# Reading a minibinder interface on a cytidylate kinase-like protein

The target is a cytidylate kinase-like family protein from Bacillota, possibly a single domain of it. Its binding site is mostly helical, joining a largely hydrophobic stretch to a more polar, tyrosine-rich one.

Target sequence: MSRLIITIGRQYGSGGKEIGKKLAKRLAIPFYGKEELMKLAKEKSGYEEVSCFYEEQPINSLLYAIAMNQEEGCRGKRAFDRIRKLCENQSCVLVGRCGNYVFKDDADCTSIFLYAQKSDKVNMVTKRDGVSPAKAKARIEKIEQERADFHKYYTGETWGKAEHYDLCIDTGVLGIDQTVELILDYLNLRK

Starting minibinder, 63 residues: GDDDDGPGSPKGRRKRRVAELLEQMYDIMAKLRAMPDKNSPEAKRLNARLRAKAIEALRIKAQ

The structures and outcomes here all come from prediction, and no binding was measured. Each variant is compared with the parent, the best design up to that point.

## Along binder helix 2

Problem: What happens when L58Q puts a polar side chain on helix 2?

Solution: L58Q is inferior by the score. Binder Leu58 packs against target Leu63 and Tyr64, whereas the glutamine variant cannot be placed reliably. An amide is probably a poor partner for this hydrophobic patch.

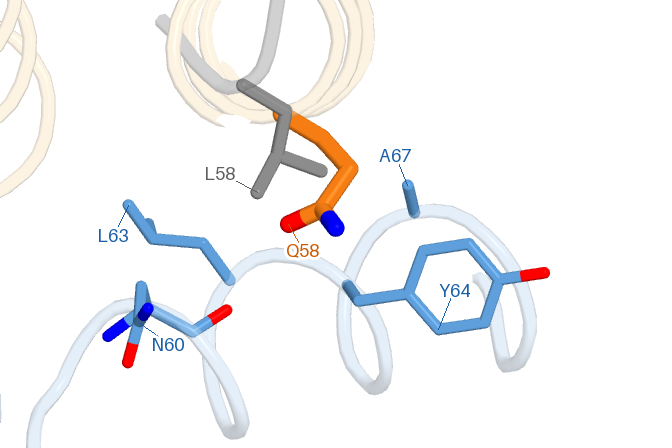
L58Q near target Asn60, Leu63, Tyr64 and Ala67, with the old side chain gray, the new one orange and target residues blue. These views use one predicted model apiece and draw its polar contacts as dashes; some don't hold up in repeat predictions, and the text doesn't count them.

Problem: How does L50K, a charge in place of a leucine, fare?

Solution: By the score, L50K is far superior, and it becomes the parent. Binder Leu50 rests on target Ile66. Lysine keeps that contact and adds a salt bridge to target Glu71, so its carbon chain and charged tip both appear useful. Binder Leu22 and Met25 also gain packing on target Leu63 and Ile66, respectively.

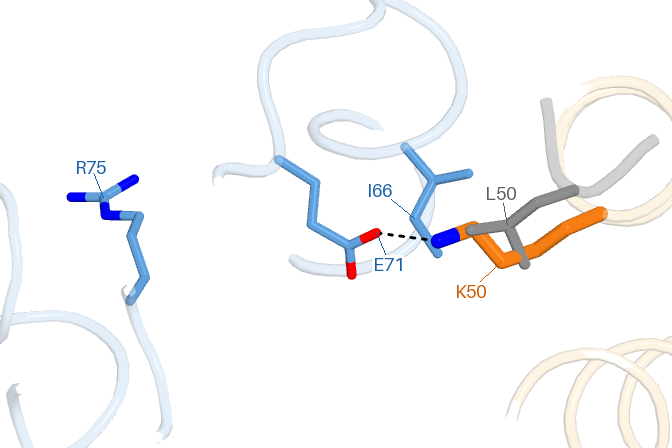
L50K with target Ile66, Glu71 and Arg75.

Problem: What does K61R, one basic residue for another, do?

Solution: K61R is about level by the score, so Lys61 stays. Both side chains touch target Asn60 and hydrogen-bond to it, suggesting that either can do this job. A new contact between binder Leu58 and Asn60 brings no clear benefit.

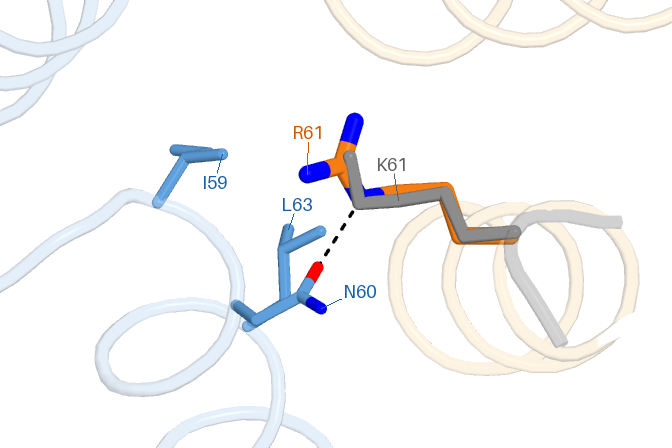
K61R with target Ile59, Asn60 and Leu63.

Problem: How does K50H compare with the parent?

Solution: K50H is inferior by the score. Histidine keeps the contact with target Ile66 and adds packing and hydrogen bonds to target Arg75 and Tyr153. However, the Glu71 salt bridge goes, as does a hydrogen bond from binder Tyr26 to target Asp149. The new contacts apparently cannot replace the charge pair.

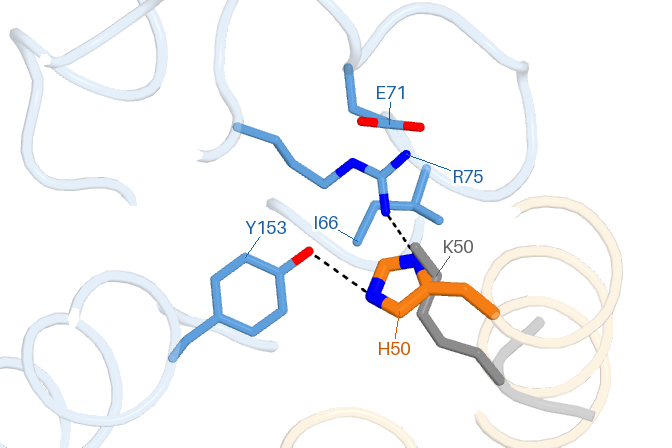
K50H with target Ile66, Glu71, Arg75 and Tyr153.

## The aromatic contact on binder helix 1

Problem: What follows when Y26F removes a hydroxyl?

Solution: Y26F is superior by the score and is carried forward. Binder Tyr26 hydrogen-bonds to target Asp149 and lies against Lys152 and Tyr153; phenylalanine packs on all three without the bond. The ring seems to matter more than the hydroxyl, which may not repay the cost of shedding water.

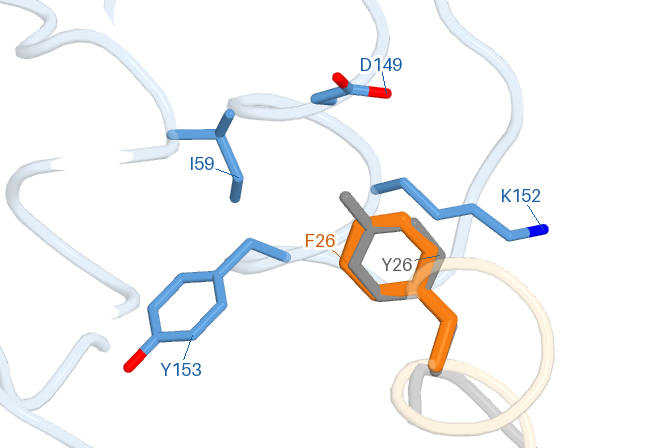
Y26F with target Ile59, Asp149, Lys152 and Tyr153.

## Facing target Leu63 and Ile66

Problem: What is the effect of the large ring introduced by K50W?

Solution: The score rates K50W far inferior. The model finds no dependable binding arrangement. Tryptophan cannot reproduce lysine's salt bridge to target Glu71, and its bulk may sit awkwardly beside Ile66.

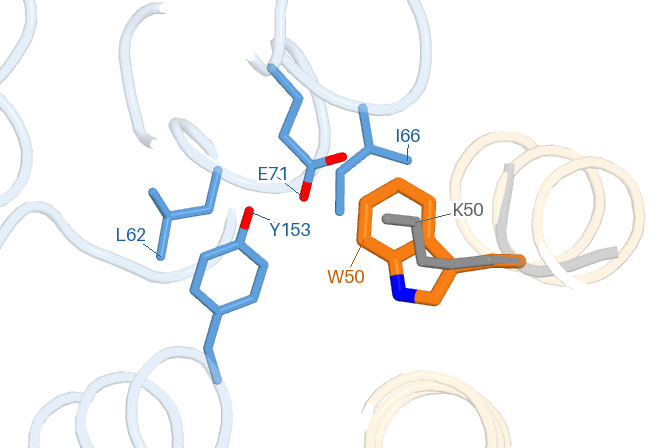
K50W overlaid on the parent's pose, with target Leu62, Ile66, Glu71 and Tyr153.

Problem: A54V adds two methyl groups to helix 2. With what result?

Solution: A54V is inferior by the score. Valine touches target Leu63 and Ile66 just as alanine does, but binder Leu22, Met25 and Lys61 lose packing on target Ile59, Ile66 and Asn60, respectively. The branched side chain may hold the surfaces apart where they fit closely.

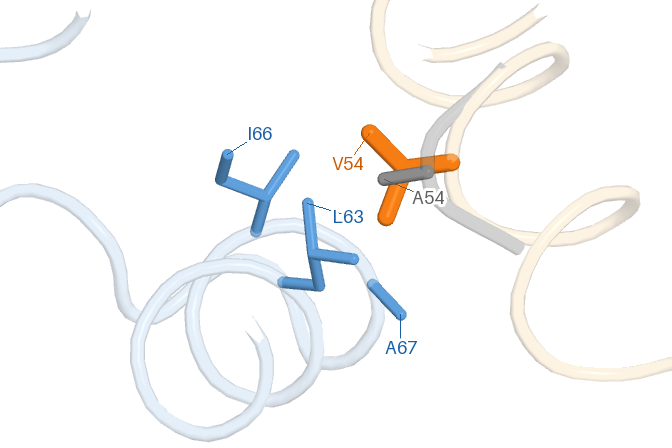
A54V with target Leu63, Ile66 and Ala67.

Problem: How does A57L, one helical turn along, fare?

Solution: A57L is superior by the score and becomes the parent. Binder Ala57 only grazes target Leu63, while leucine packs against it, plausibly filling spare room.

Other contacts rearrange and may contribute. Binder Lys11 gains a salt bridge to target Glu141, and binder Leu22 trades target Leu63 for Asp149 and Lys152. Binder Met25 leaves target Ile66, and binder Phe26 leaves Asp149.

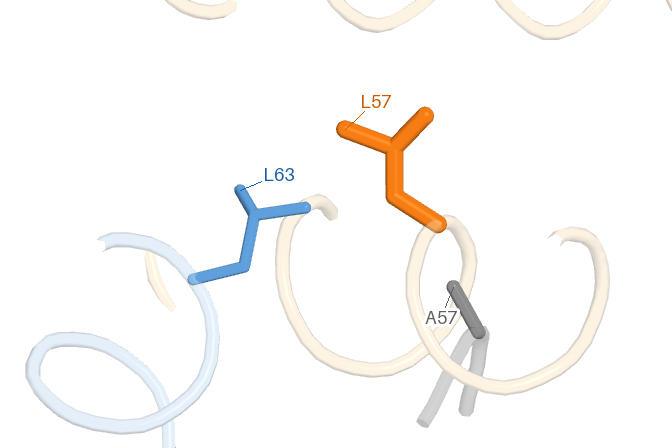
A57L with target Leu63.

## Around the target's tyrosines

Problem: What does F26D, an acid in place of a ring, do?

Solution: By the score, F26D is far inferior. In this parent, binder Phe26 lies against target Tyr154, Thr155 and Gly156; with aspartate, the binder's placement is uncertain. A short, charged group probably cannot supply the broad packing surface that tyrosine and phenylalanine offer.

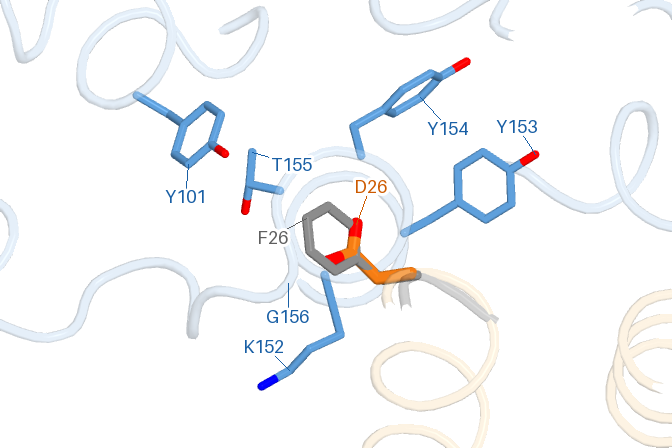
F26D overlaid on the parent's pose, with target Tyr101 and Lys152 through Gly156.

Problem: How does K50H fare now that the parent carries Phe26 and Leu57?

Solution: Here K50H is far inferior by the score. Histidine again touches target Ile66 and hydrogen-bonds to Arg75 and Tyr153, without bridging to Glu71. The salt bridge from binder Lys11 to target Glu141 also disappears, which may explain the larger penalty.

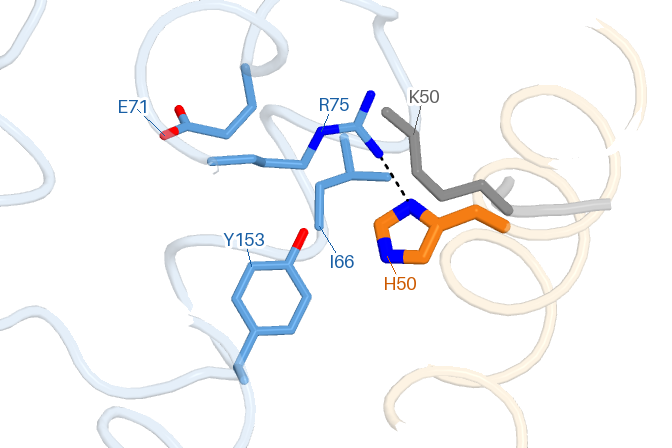
K50H with target Ile66, Glu71, Arg75 and Tyr153.

Problem: What happens when A19P places proline in helix 1?

Solution: A19P proves far inferior by the score. Binder Ala19 only brushes target Lys152, and proline makes no consistent contact. The binder shifts, parting its Lys11 from target Glu141 and its Leu22 from Asp149 and Lys152. Proline lacks the backbone NH used in helical hydrogen bonding, so a distorted helix is a likely cause.

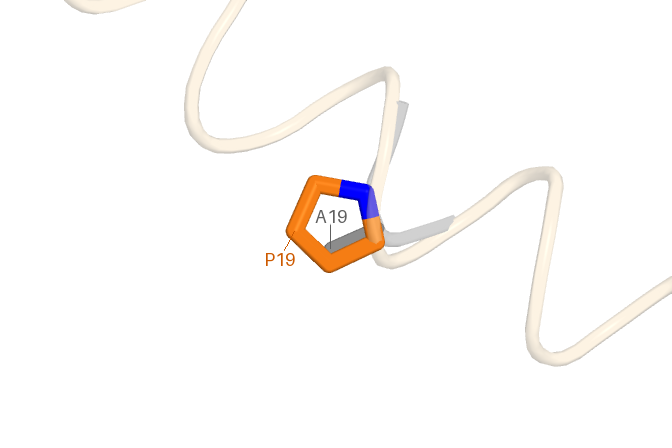
A19P with the parent binder overlaid on the variant's pose, and no target residue near enough to draw.

## Between target Ile66 and Glu71

Problem: How does the short, branched side chain of K50V perform?

Solution: The score ranks K50V far inferior. Valine still meets target Ile66 but cannot pair with Glu71. The binder moves, losing the same Lys11 and Leu22 contacts as with A19P. This suggests that Lys50 helps position the whole interface.

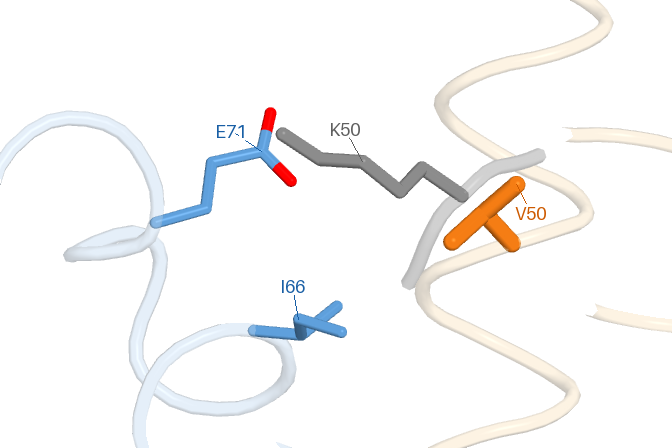
K50V with target Ile66 and Glu71.

Problem: K50L restores the starting residue. How does it compare?

Solution: K50L is far inferior by the score. Leucine retains target Ile66, but the Glu71 bridge is lost, the binder shifts, and those Lys11 and Leu22 contacts go again. Lysine's advantage over leucine thus holds in two different backgrounds.

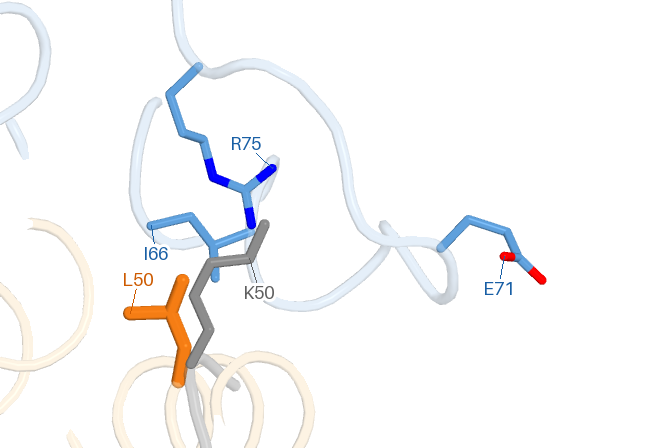
K50L with target Ile66, Glu71 and Arg75.

Problem: What comes of K50R, which keeps the positive charge?

Solution: By the score, K50R is far inferior. The prediction settles on no trustworthy pose, so contacts cannot explain the result. Charge alone seems insufficient: arginine's longer reach and broad, flat tip may not suit the spacing of target Ile66 and Glu71.

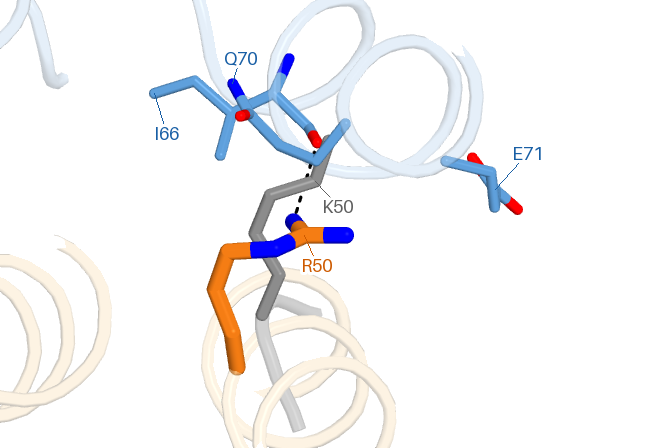
K50R with target Ile66, Gln70 and Glu71.

Problem: What does K50Y, a ring with a polar tip, do?

Solution: K50Y is far inferior by the score. Its placement on the target is unreliable. Tyrosine can donate a hydrogen bond, but it lacks the slender, positively charged chain that appears to suit target Ile66 and Glu71 together.

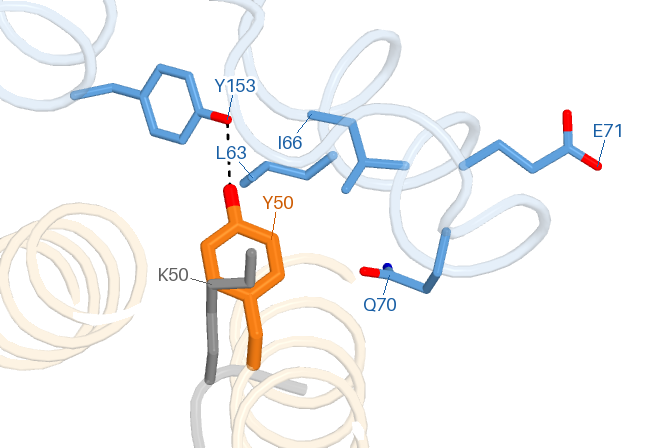
K50Y with target Leu63, Ile66, Gln70, Glu71 and Tyr153.

## Leucines on the two binder helices

Problem: How does L22K, a lysine near target Asp149, fare?

Solution: The score puts L22K as far inferior. Binder Leu22 nestles among target Ile59, Asp149, Lys152 and Tyr153, while the variant has no well-defined pose. Despite the nearby acid, lysine would probably bury its charge close to target Lys152.

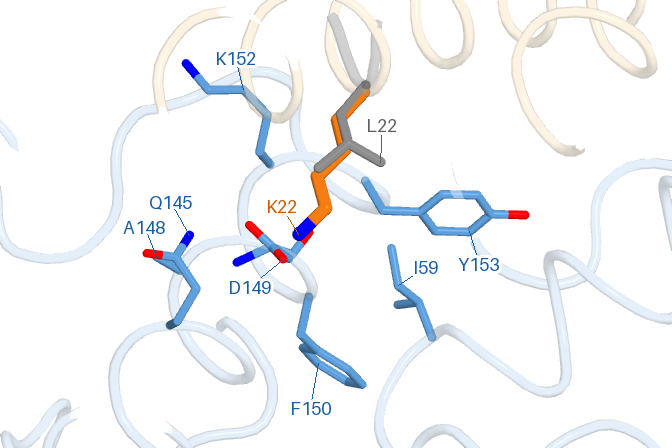
L22K overlaid on the parent's pose, with target residues including Ile59, Asp149, Lys152 and Tyr153.

Problem: What is the effect of L58R on helix 2?

Solution: L58R is far inferior by the score. In place of leucine's packing on target Leu63 and Tyr64, the model offers no reliable arrangement. Together with L58Q, this suggests that the patch needs a nonpolar partner.

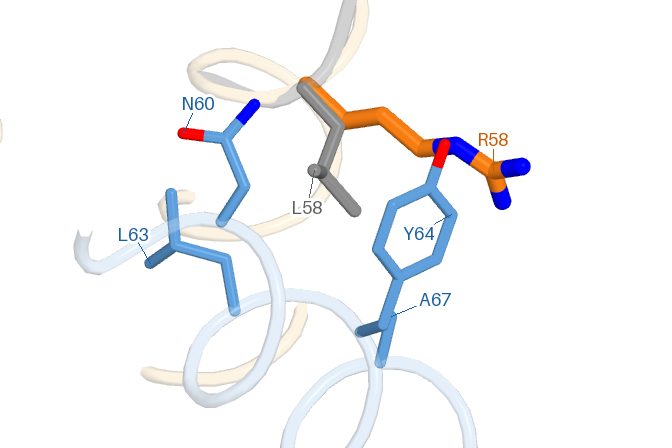
L58R overlaid on the parent's pose, with target Asn60, Leu63, Tyr64 and Ala67.

## What the target wants from a binder

The best design carries L50K, Y26F and A57L. It is far superior to the start by the score, and its interface is predicted with confidence.

Final sequence: GDDDDGPGSPKGRRKRRVAELLEQMFDIMAKLRAMPDKNSPEAKRLNARKRAKAIELLRIKAQ

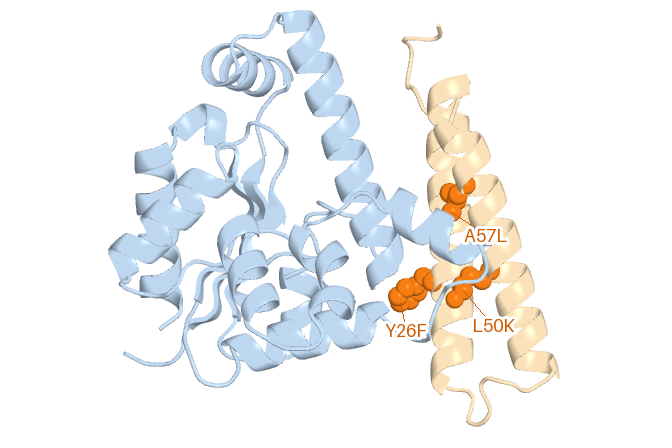
The final complex, with the target pale blue, the binder pale orange and side chains that differ from the start as orange spheres.

The predictions favor a hydrophobic center. Binder Leu57 and Leu58 cover target Leu63, with Leu58 also meeting Tyr64, while a small Ala54 fits against Leu63 and Ile66. On helix 1, they favor leucine at position 22, between target Ile59 and Tyr153, and phenylalanine at position 26, against target residues 154 to 156. Binder Met25, Met29 and Ile55 add packing but were not varied.

Around that center, the predictions favor well-placed lysines. Binder Lys50, which lies on target Ile66 and pairs with Glu71, outperforms every alternative tried. In the final model, binder Lys11 and Lys61 also pair with target Glu141 and Asp149, though Lys11 was never mutated and arginine did about as well at position 61 in an earlier parent.

The predictions argue against polar or charged replacements for binder Leu22 and Leu58, an acid at position 26, added bulk at 54, proline at 19, and replacing Lys50, even with arginine.